# Mutating a minibinder against a WXG100 family protein

The target was a WXG100 family type VII secretion target from Cytobacillus.

Target sequence: MNEKIMPKEELINMLNEIYDQLEELEGAIESNFSNARQKWQDECAIKMRNCSEEIRSLETKTANLYDFNGKLDKKGTHHHPTGIKLELGF

Starting binder sequence: MSAQELTLEASFTLKERQRAFPSYLEMPNPSLAEIESSYAMHKSMRAETRELIRLAFEKLKEEEEQNQ

The two are predicted to dock like this:
Amino acid sequence: MNEKIMPKEELINMLNEIYDQLEELEGAIESNFSNARQKWQDECAIKMRNCSEEIRSLETKTANLYDFNGKLDKKGTHHHPTGIKLELGF
Amino acid sequence: MSAQELTLEASFTLKERQRAFPSYLEMPNPSLAEIESSYAMHKSMRAETRELIRLAFEKLKEEEEQNQ
Repeated sequence: MNEKIMPKEELINMLNEIYDQLEELEGAIESNFSNARQKWQDECAIKMRNCSEEIRSLETKTANLYDFNGKLDKKGTHHHPTGIKLELGF
Repeated sequence: MSAQELTLEASFTLKERQRAFPSYLEMPNPSLAEIESSYAMHKSMRAETRELIRLAFEKLKEEEEQNQ
């Protein structure tokens, strides 16, 4: 780059412009981070709902299996507990 | 270091930040930790440019007083 000596007024103007552009960049960073965090939270909420629905489906299938096994095993086997529930913790 | 040199350094660091910013936010499926790490890095790089601006104004004032 050319090492031209710049007058003082030009340096002051450059510094003010750099400051203004830096403030704009900070605003963009804050906005994009807020959006990224929100997207992450929304995707987590979707995953949690999907897991909750899968747990409900498994509870239904497990209850049906125990009813079927109870009919087959009533003559001498221990009763199985009704339903097996999977807990997903936070 | 002269006021001009400090001003040009501030300009350079700002342009590097402007160029780097979009690429860090386009990570596919980032973890929360990756989001927070990228944010912290961008915020710390702003502090560098801000300090260079402060030093440049301070040096410019000193150079003006020498030319009185």

All structures and binding effects described here were computed, and none was measured.

## Design 1

Mutating binder Phe21 to His and Met41 to Arg left the modelled interaction about the same. Phe21 had lain against target Leu25, Ala28, Ile29 and Asn32, whereas histidine found no lasting partner, and position 41 stayed clear of the target. The phenyl ring apparently mattered less than its contacts suggested. The starting sequence remained the incumbent.

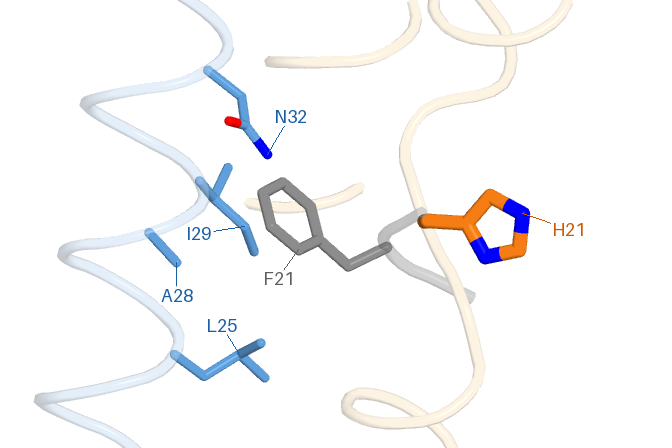
Binder Phe21 to His beside target Leu25, Ala28, Ile29 and Asn32, with the old side chain gray, the new one orange and target residues blue. Dashes in these pictures mark polar contacts in a single prediction; the description keeps to bonds found in a majority of the models.

## Design 2

Binder Leu14 to Val with Tyr39 to Lys was disfavored by the calculation. The shorter valine kept target Ile18 and Gln21 but no longer reached Leu22. Lysine formed a salt bridge with target Glu30, yet gave up the tyrosine's packing on target Ile29 and brought positive charge near target Arg37. Thinner packing or repulsion could have been responsible.

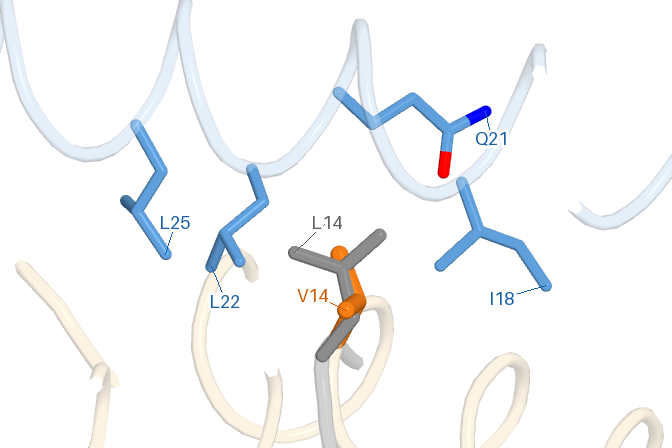
Binder Leu14 to Val, with target Ile18, Gln21, Leu22 and Leu25.

## Design 3

With Tyr39 to Asp and Phe57 to Leu, the binder underperformed in silico. Aspartate lost contact with target Ile29 and placed a negative charge beside target Glu30, the tyrosine's former hydrogen-bond partner. Leu57 still touched target Leu15, so position 39 seemed the likelier cause, although it was not tested alone.

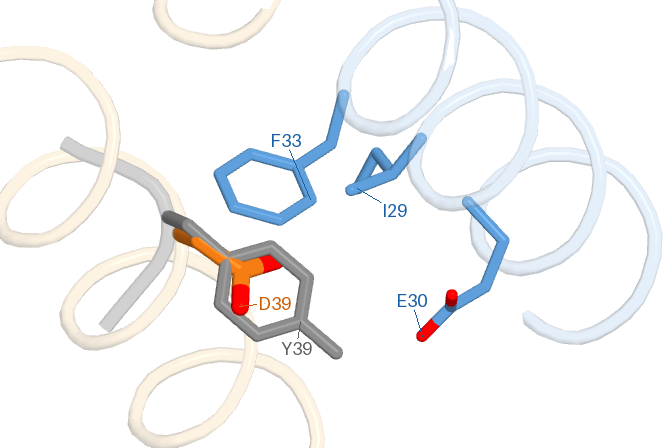
Binder Tyr39 to Asp, with target Ile29, Glu30 and Phe33.

## Design 4

The predicted effect of binder Gln18 to Arg and Phe21 to His was neutral. Arginine lost the hydrogen bond to target Gln21, only grazing that residue and target Leu25, and histidine again failed to replace the phenyl ring's packing. Neither original interaction appeared essential, but the incumbent stayed.

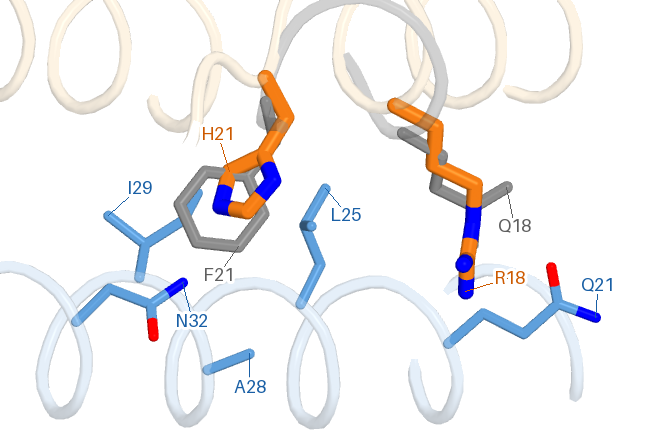
Binder Gln18 to Arg and Phe21 to His, with target Gln21, Leu25, Ala28, Ile29 and Asn32.

## Design 5

Binder Thr7 to Leu, Ile35 to Tyr and Tyr39 to His made the modelled interaction much weaker. Leu7 added target Ile18 to the threonine's contacts. However, Tyr35 missed target Trp40, and His39 kept a hydrogen bond to target Glu30 but lost target Ile29. Poorer hydrophobic packing along the binder's second helix may have outweighed the gain on its first.

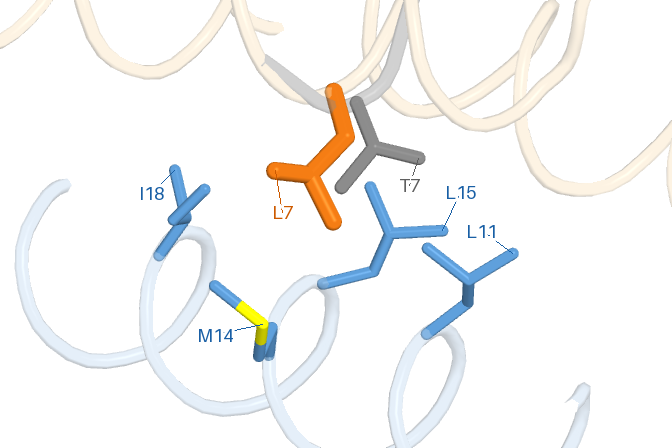
Binder Thr7 to Leu, with target Leu11, Met14, Leu15 and Ile18.

## Design 6

The calculation was indifferent to binder Thr7 to Phe, Arg17 to Val and Leu32 to Gln. Phe7 retained target Leu11, Met14 and Leu15 and extended to Ile18, while Val17 preserved contact with target Leu25. The polar Gln32 only brushed target Trp40, where leucine had packed. Gains and losses may have cancelled, or each may have been small.

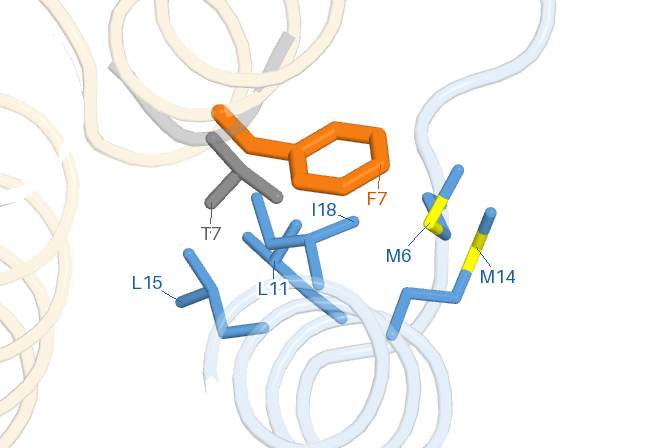
Binder Thr7 to Phe, with target Met6, Leu11, Met14, Leu15 and Ile18.

## Design 7

Binder Phe21 to His, Arg46 to Ala and Glu64 to Asp were together favored by the calculation, and this design became the incumbent. Alanine gave up the arginine's salt bridge with target Glu26 and most of its packing on target Leu22, while nearby binder Lys43 settled against target Ile29. Asp64 added a salt bridge to target Lys8. His21 had no stable partner, but binder Tyr24 gained a hydrogen bond to the backbone of target Asn32. Relief of crowding at position 46 or the new polar contacts may have helped; the design did not separate them.

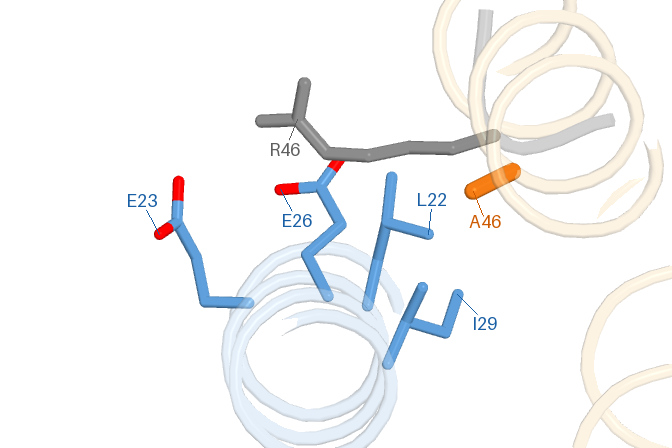
Binder Arg46 to Ala, with target Leu22, Glu23, Glu26 and Ile29.

## Design 8

Against the new incumbent, binder Gln18 to Leu and Ala56 to Ile had a negative predicted effect. Leu18 packed more fully on target Gln21 and Leu25, and Ile56 still met target Leu15, so local contacts did not explain the result. Elsewhere, binder Tyr24 lost its hydrogen bond to target Asn32 and binder Arg50 its salt bridge to target Glu23, perhaps because added bulk shifted the helices.

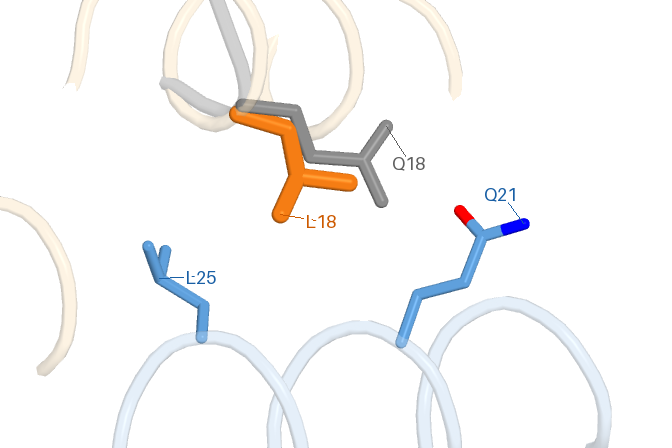
Binder Gln18 to Leu, with target Gln21 and Leu25.

## Design 9

A binder carrying Gln18 to Arg, Tyr24 to Phe and Asp64 to Glu roughly matched the incumbent in silico and was set aside. Arg18 hydrogen-bonded to target Gln21. Lacking a hydroxyl, Phe24 traded hydrogen bonds to the backbone of target Asn32 and Phe33 for packing on those residues. Glu64 kept the salt bridge to target Lys8, suggesting that either acid could serve there.

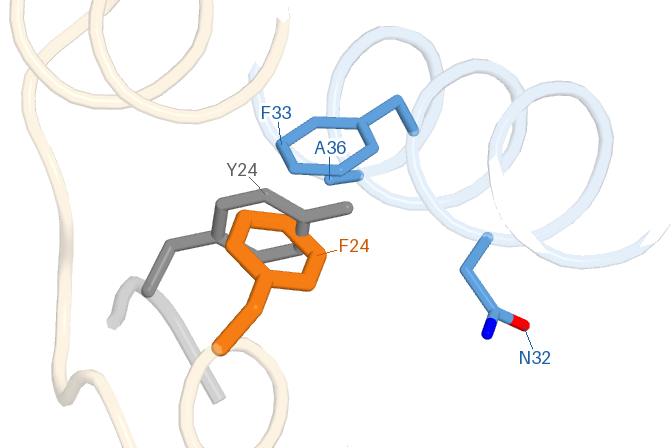
Binder Tyr24 to Phe, with target Asn32, Phe33 and Ala36 and the old binder superimposed on the new pose.

## Design 10

With binder Arg17 to Asn and Tyr24 to Phe, the modelled interaction got stronger, and both mutations entered the incumbent. Asn17 rested on target Leu25, which arginine had only skimmed, and Phe24 lay against target Phe33 and Ala36. Between them, binder Gln18 gained packing on target Leu25, and binder His21 now touched target Ile29 and hydrogen-bonded to target Asn32. This stretch of the first helix seemed to seat more closely. Since Phe24 had also appeared in the neutral design 9, it could not take the credit alone.

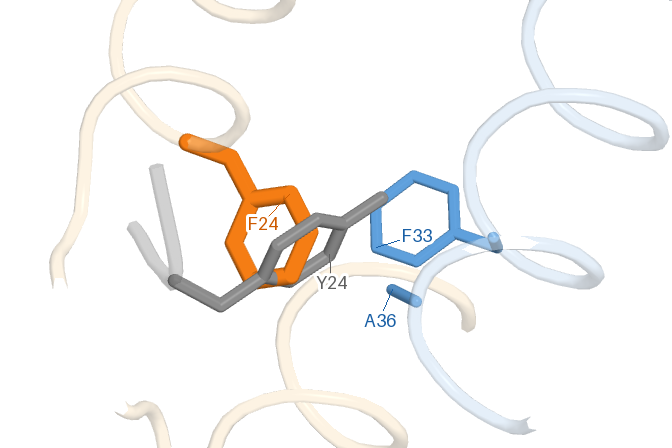
Binder Tyr24 to Phe, with target Phe33 and Ala36 and the old binder overlaid on the new pose.

## Design 11

Binder Leu6 to Tyr and His42 to Gln produced no clear predicted change and were not kept. Position 6 did not engage the target with either side chain. Glutamine covered target Ile29 and Phe33 as histidine had, so a ring seemed unnecessary at binder position 42.

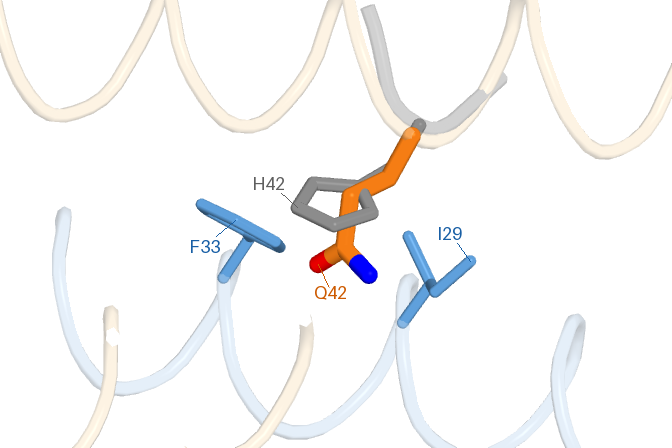
Binder His42 to Gln, with target Ile29 and Phe33.

## Design 12

The calculation disfavored binder Thr49 to Tyr with Phe57 to Leu. Tyrosine reached beyond target Leu22 to target Leu25, while binder Asn17 and Gln18 lost their hold on the latter, and Gln18 also lost its hydrogen bond to target Gln21. The large ring may have displaced these neighbours. Leu57 kept contact with target Leu15, but it had also been in the disfavored design 3 and could have contributed.

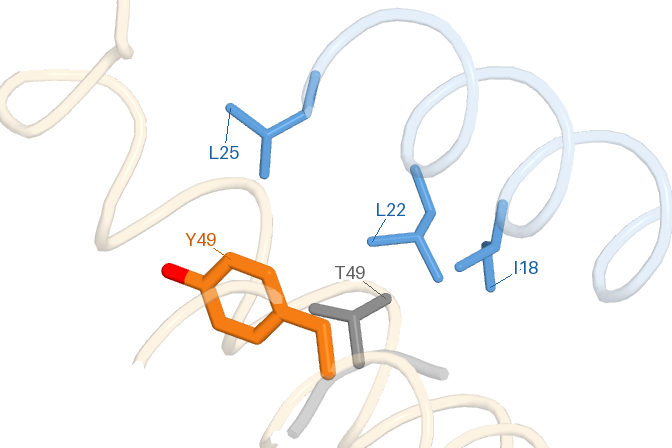
Binder Thr49 to Tyr, with target Ile18, Leu22 and Leu25.

## Design 13

After binder Ser11 to Ala, Leu60 to Ile and Glu65 to Ala, the modelled interaction held level, and the incumbent stood. Ala11 sat against target Ile18 just as serine had, implying little need for the hydroxyl. Ile60 retained target Lys8 but let go of target Leu11, and position 65 remained outside the interface.

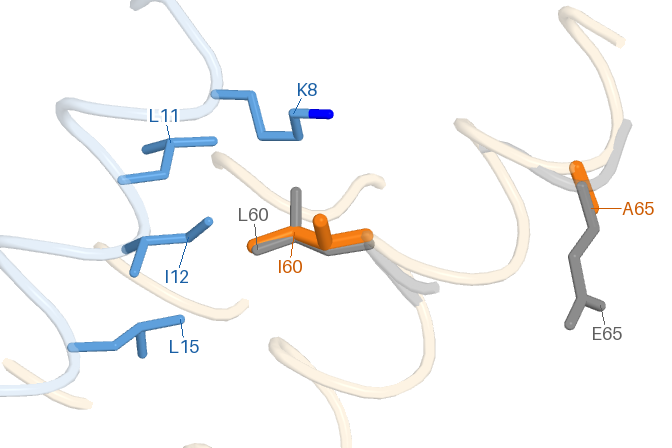
Binder Leu60 to Ile and Glu65 to Ala, with target Lys8, Leu11, Ile12 and Leu15.

## Design 14

For binder Leu14 to Pro, Tyr39 to Phe and Arg50 to Glu, the predicted effect was strongly negative. The complex could not be modelled reliably, so any explanation rested on the old contacts. Proline probably disrupted the first helix where leucine had covered target Ile18, Gln21 and Leu22. Phenylalanine lacked the hydroxyl that had bonded to target Glu30, and Glu50 reversed a charge previously paired with target Glu23 and Glu26.

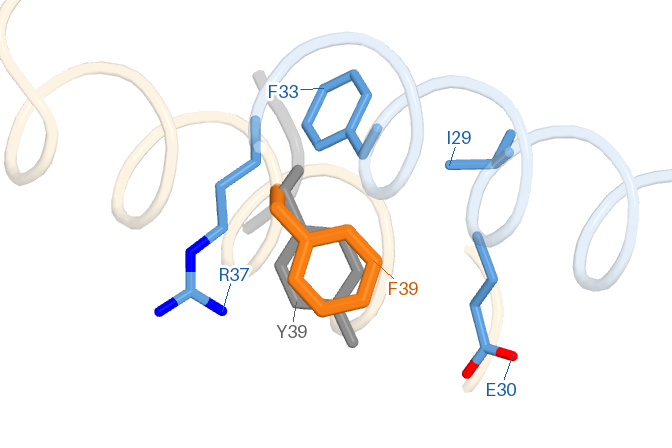
Binder Tyr39 to Phe, with target Ile29, Glu30, Phe33 and Arg37.

## Design 15

Binder Ser11 to Gly, Phe24 to Leu and Leu32 to Tyr were neither favored nor disfavored as a set, and were not carried forward. Glycine scarcely reached target Ile18, and Leu24 held target Phe33 but not Ala36. Tyr32 took over the packing on target Trp40. Enough hydrophobic contact apparently survived to absorb these losses.

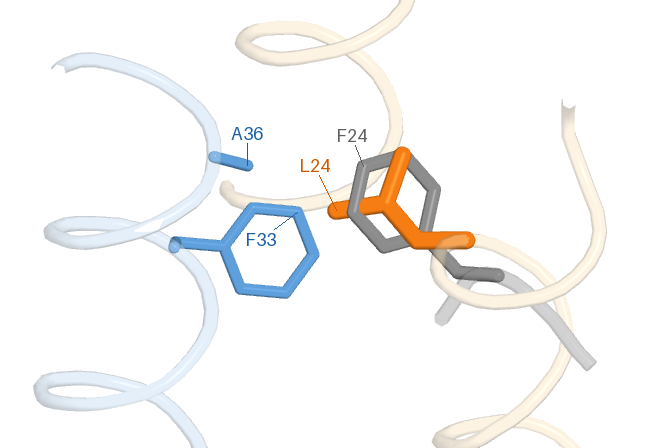
Binder Phe24 to Leu, with target Phe33 and Ala36.

## Design 16

The binder with Ala10 to Val, Leu32 to Lys and Ala56 to Pro underperformed by a wide margin in silico. Val10 and Lys32 retained target Ile18 and Trp40, respectively, but Pro56 lost target Leu15. Binder His21 also came away from target Ile29 and Asn32. Proline cannot donate a helical backbone hydrogen bond, making distortion of the second helix a plausible, though unisolated, cause.

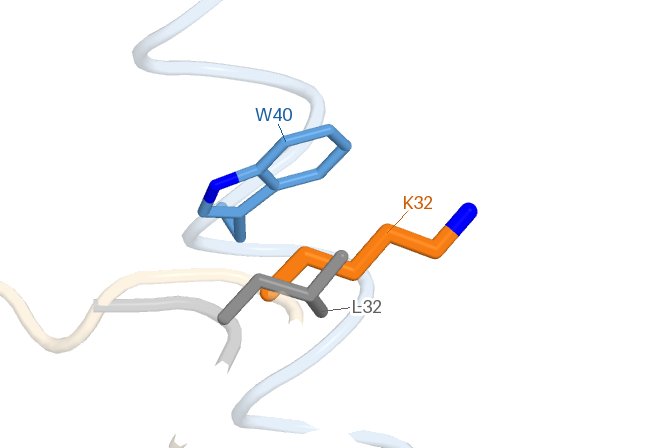
Binder Leu32 to Lys, with target Trp40.

## Design 17

Mutating binder Ser11 to Ala and Asn29 to Gly made little difference to the calculation. Alanine again packed on target Ile18, and the loop glycine gave up only a glancing contact with target Glu43. Binder Phe24 lost target Phe33 and Ala36 without an evident penalty, which the contacts did not explain.

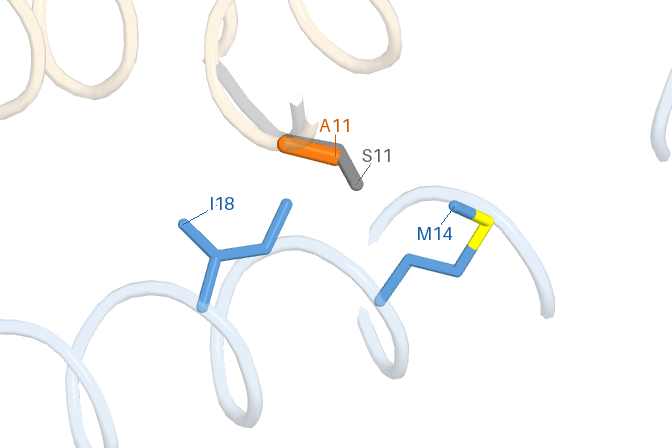
Binder Ser11 to Ala, with target Met14 and Ile18.

## Design 18

Binder Asn29 to Gly, Lys59 to Arg and Asp64 to Glu had a negligible predicted effect, leaving the incumbent in place. Position 29 stayed at the edge of target Glu43, and position 59 had no persistent partner. Glu64 preserved the salt bridge with target Lys8, again suggesting that the acid's length mattered little.

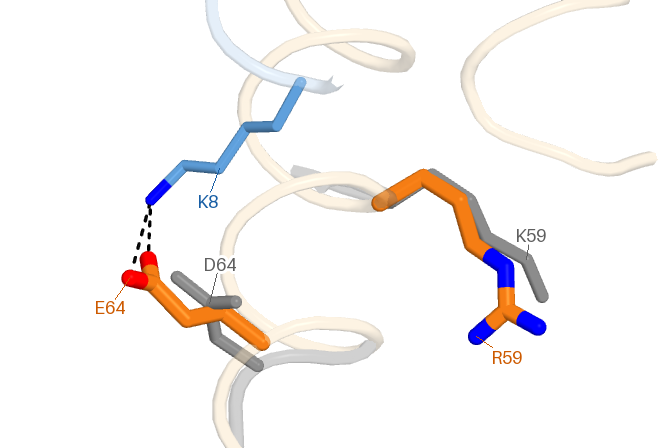
Binder Asp64 to Glu and Lys59 to Arg, with target Lys8.

## The resulting binder

Design 10 was the best overall. It carried Arg17 to Asn, Phe21 to His, Tyr24 to Phe, Arg46 to Ala and Glu64 to Asp, and it far outperformed the starting binder in silico, with a confidently predicted interface.

Final sequence: MSAQELTLEASFTLKENQRAHPSFLEMPNPSLAEIESSYAMHKSMAAETRELIRLAFEKLKEEDEQNQ

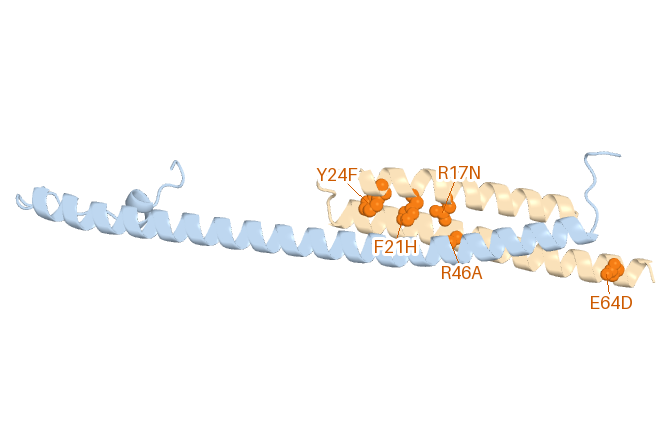
The final complex, with the target pale blue, the binder pale orange and side chains that differ from the start as orange spheres.

The predictions favored two intact binder helices covering the target's hydrophobic stripe from Leu11 to Trp40. Binder Thr7, Leu14, Thr49, Ile53, Ala56 and Phe57 covered the region around target Leu15, Ile18 and Leu22, while binder Phe24, Leu32 and Ile35 covered target Phe33, Ala36 and Trp40. Binder Tyr39 combined packing on target Ile29 and Phe33 with a hydrogen bond to target Glu30. Every design replacing it was disfavored, though each carried other mutations too.

Around that core, the favored binder had positive residues at 43 and 50 facing target Glu30, Glu23 and Glu26, and an acid of either length at 64 facing target Lys8. Both predicted gains included replacing an interface arginine with something smaller, alanine at 46 or asparagine at 17, although neither mutation was isolated. Binder position 11 tolerated various small residues, and position 42 accepted glutamine.

With the same caution about combined mutations, the predictions favored avoiding proline in either helix, charged residues at binder position 39, shorter side chains at 14 and 57, and added bulk at 35, 49 and 56.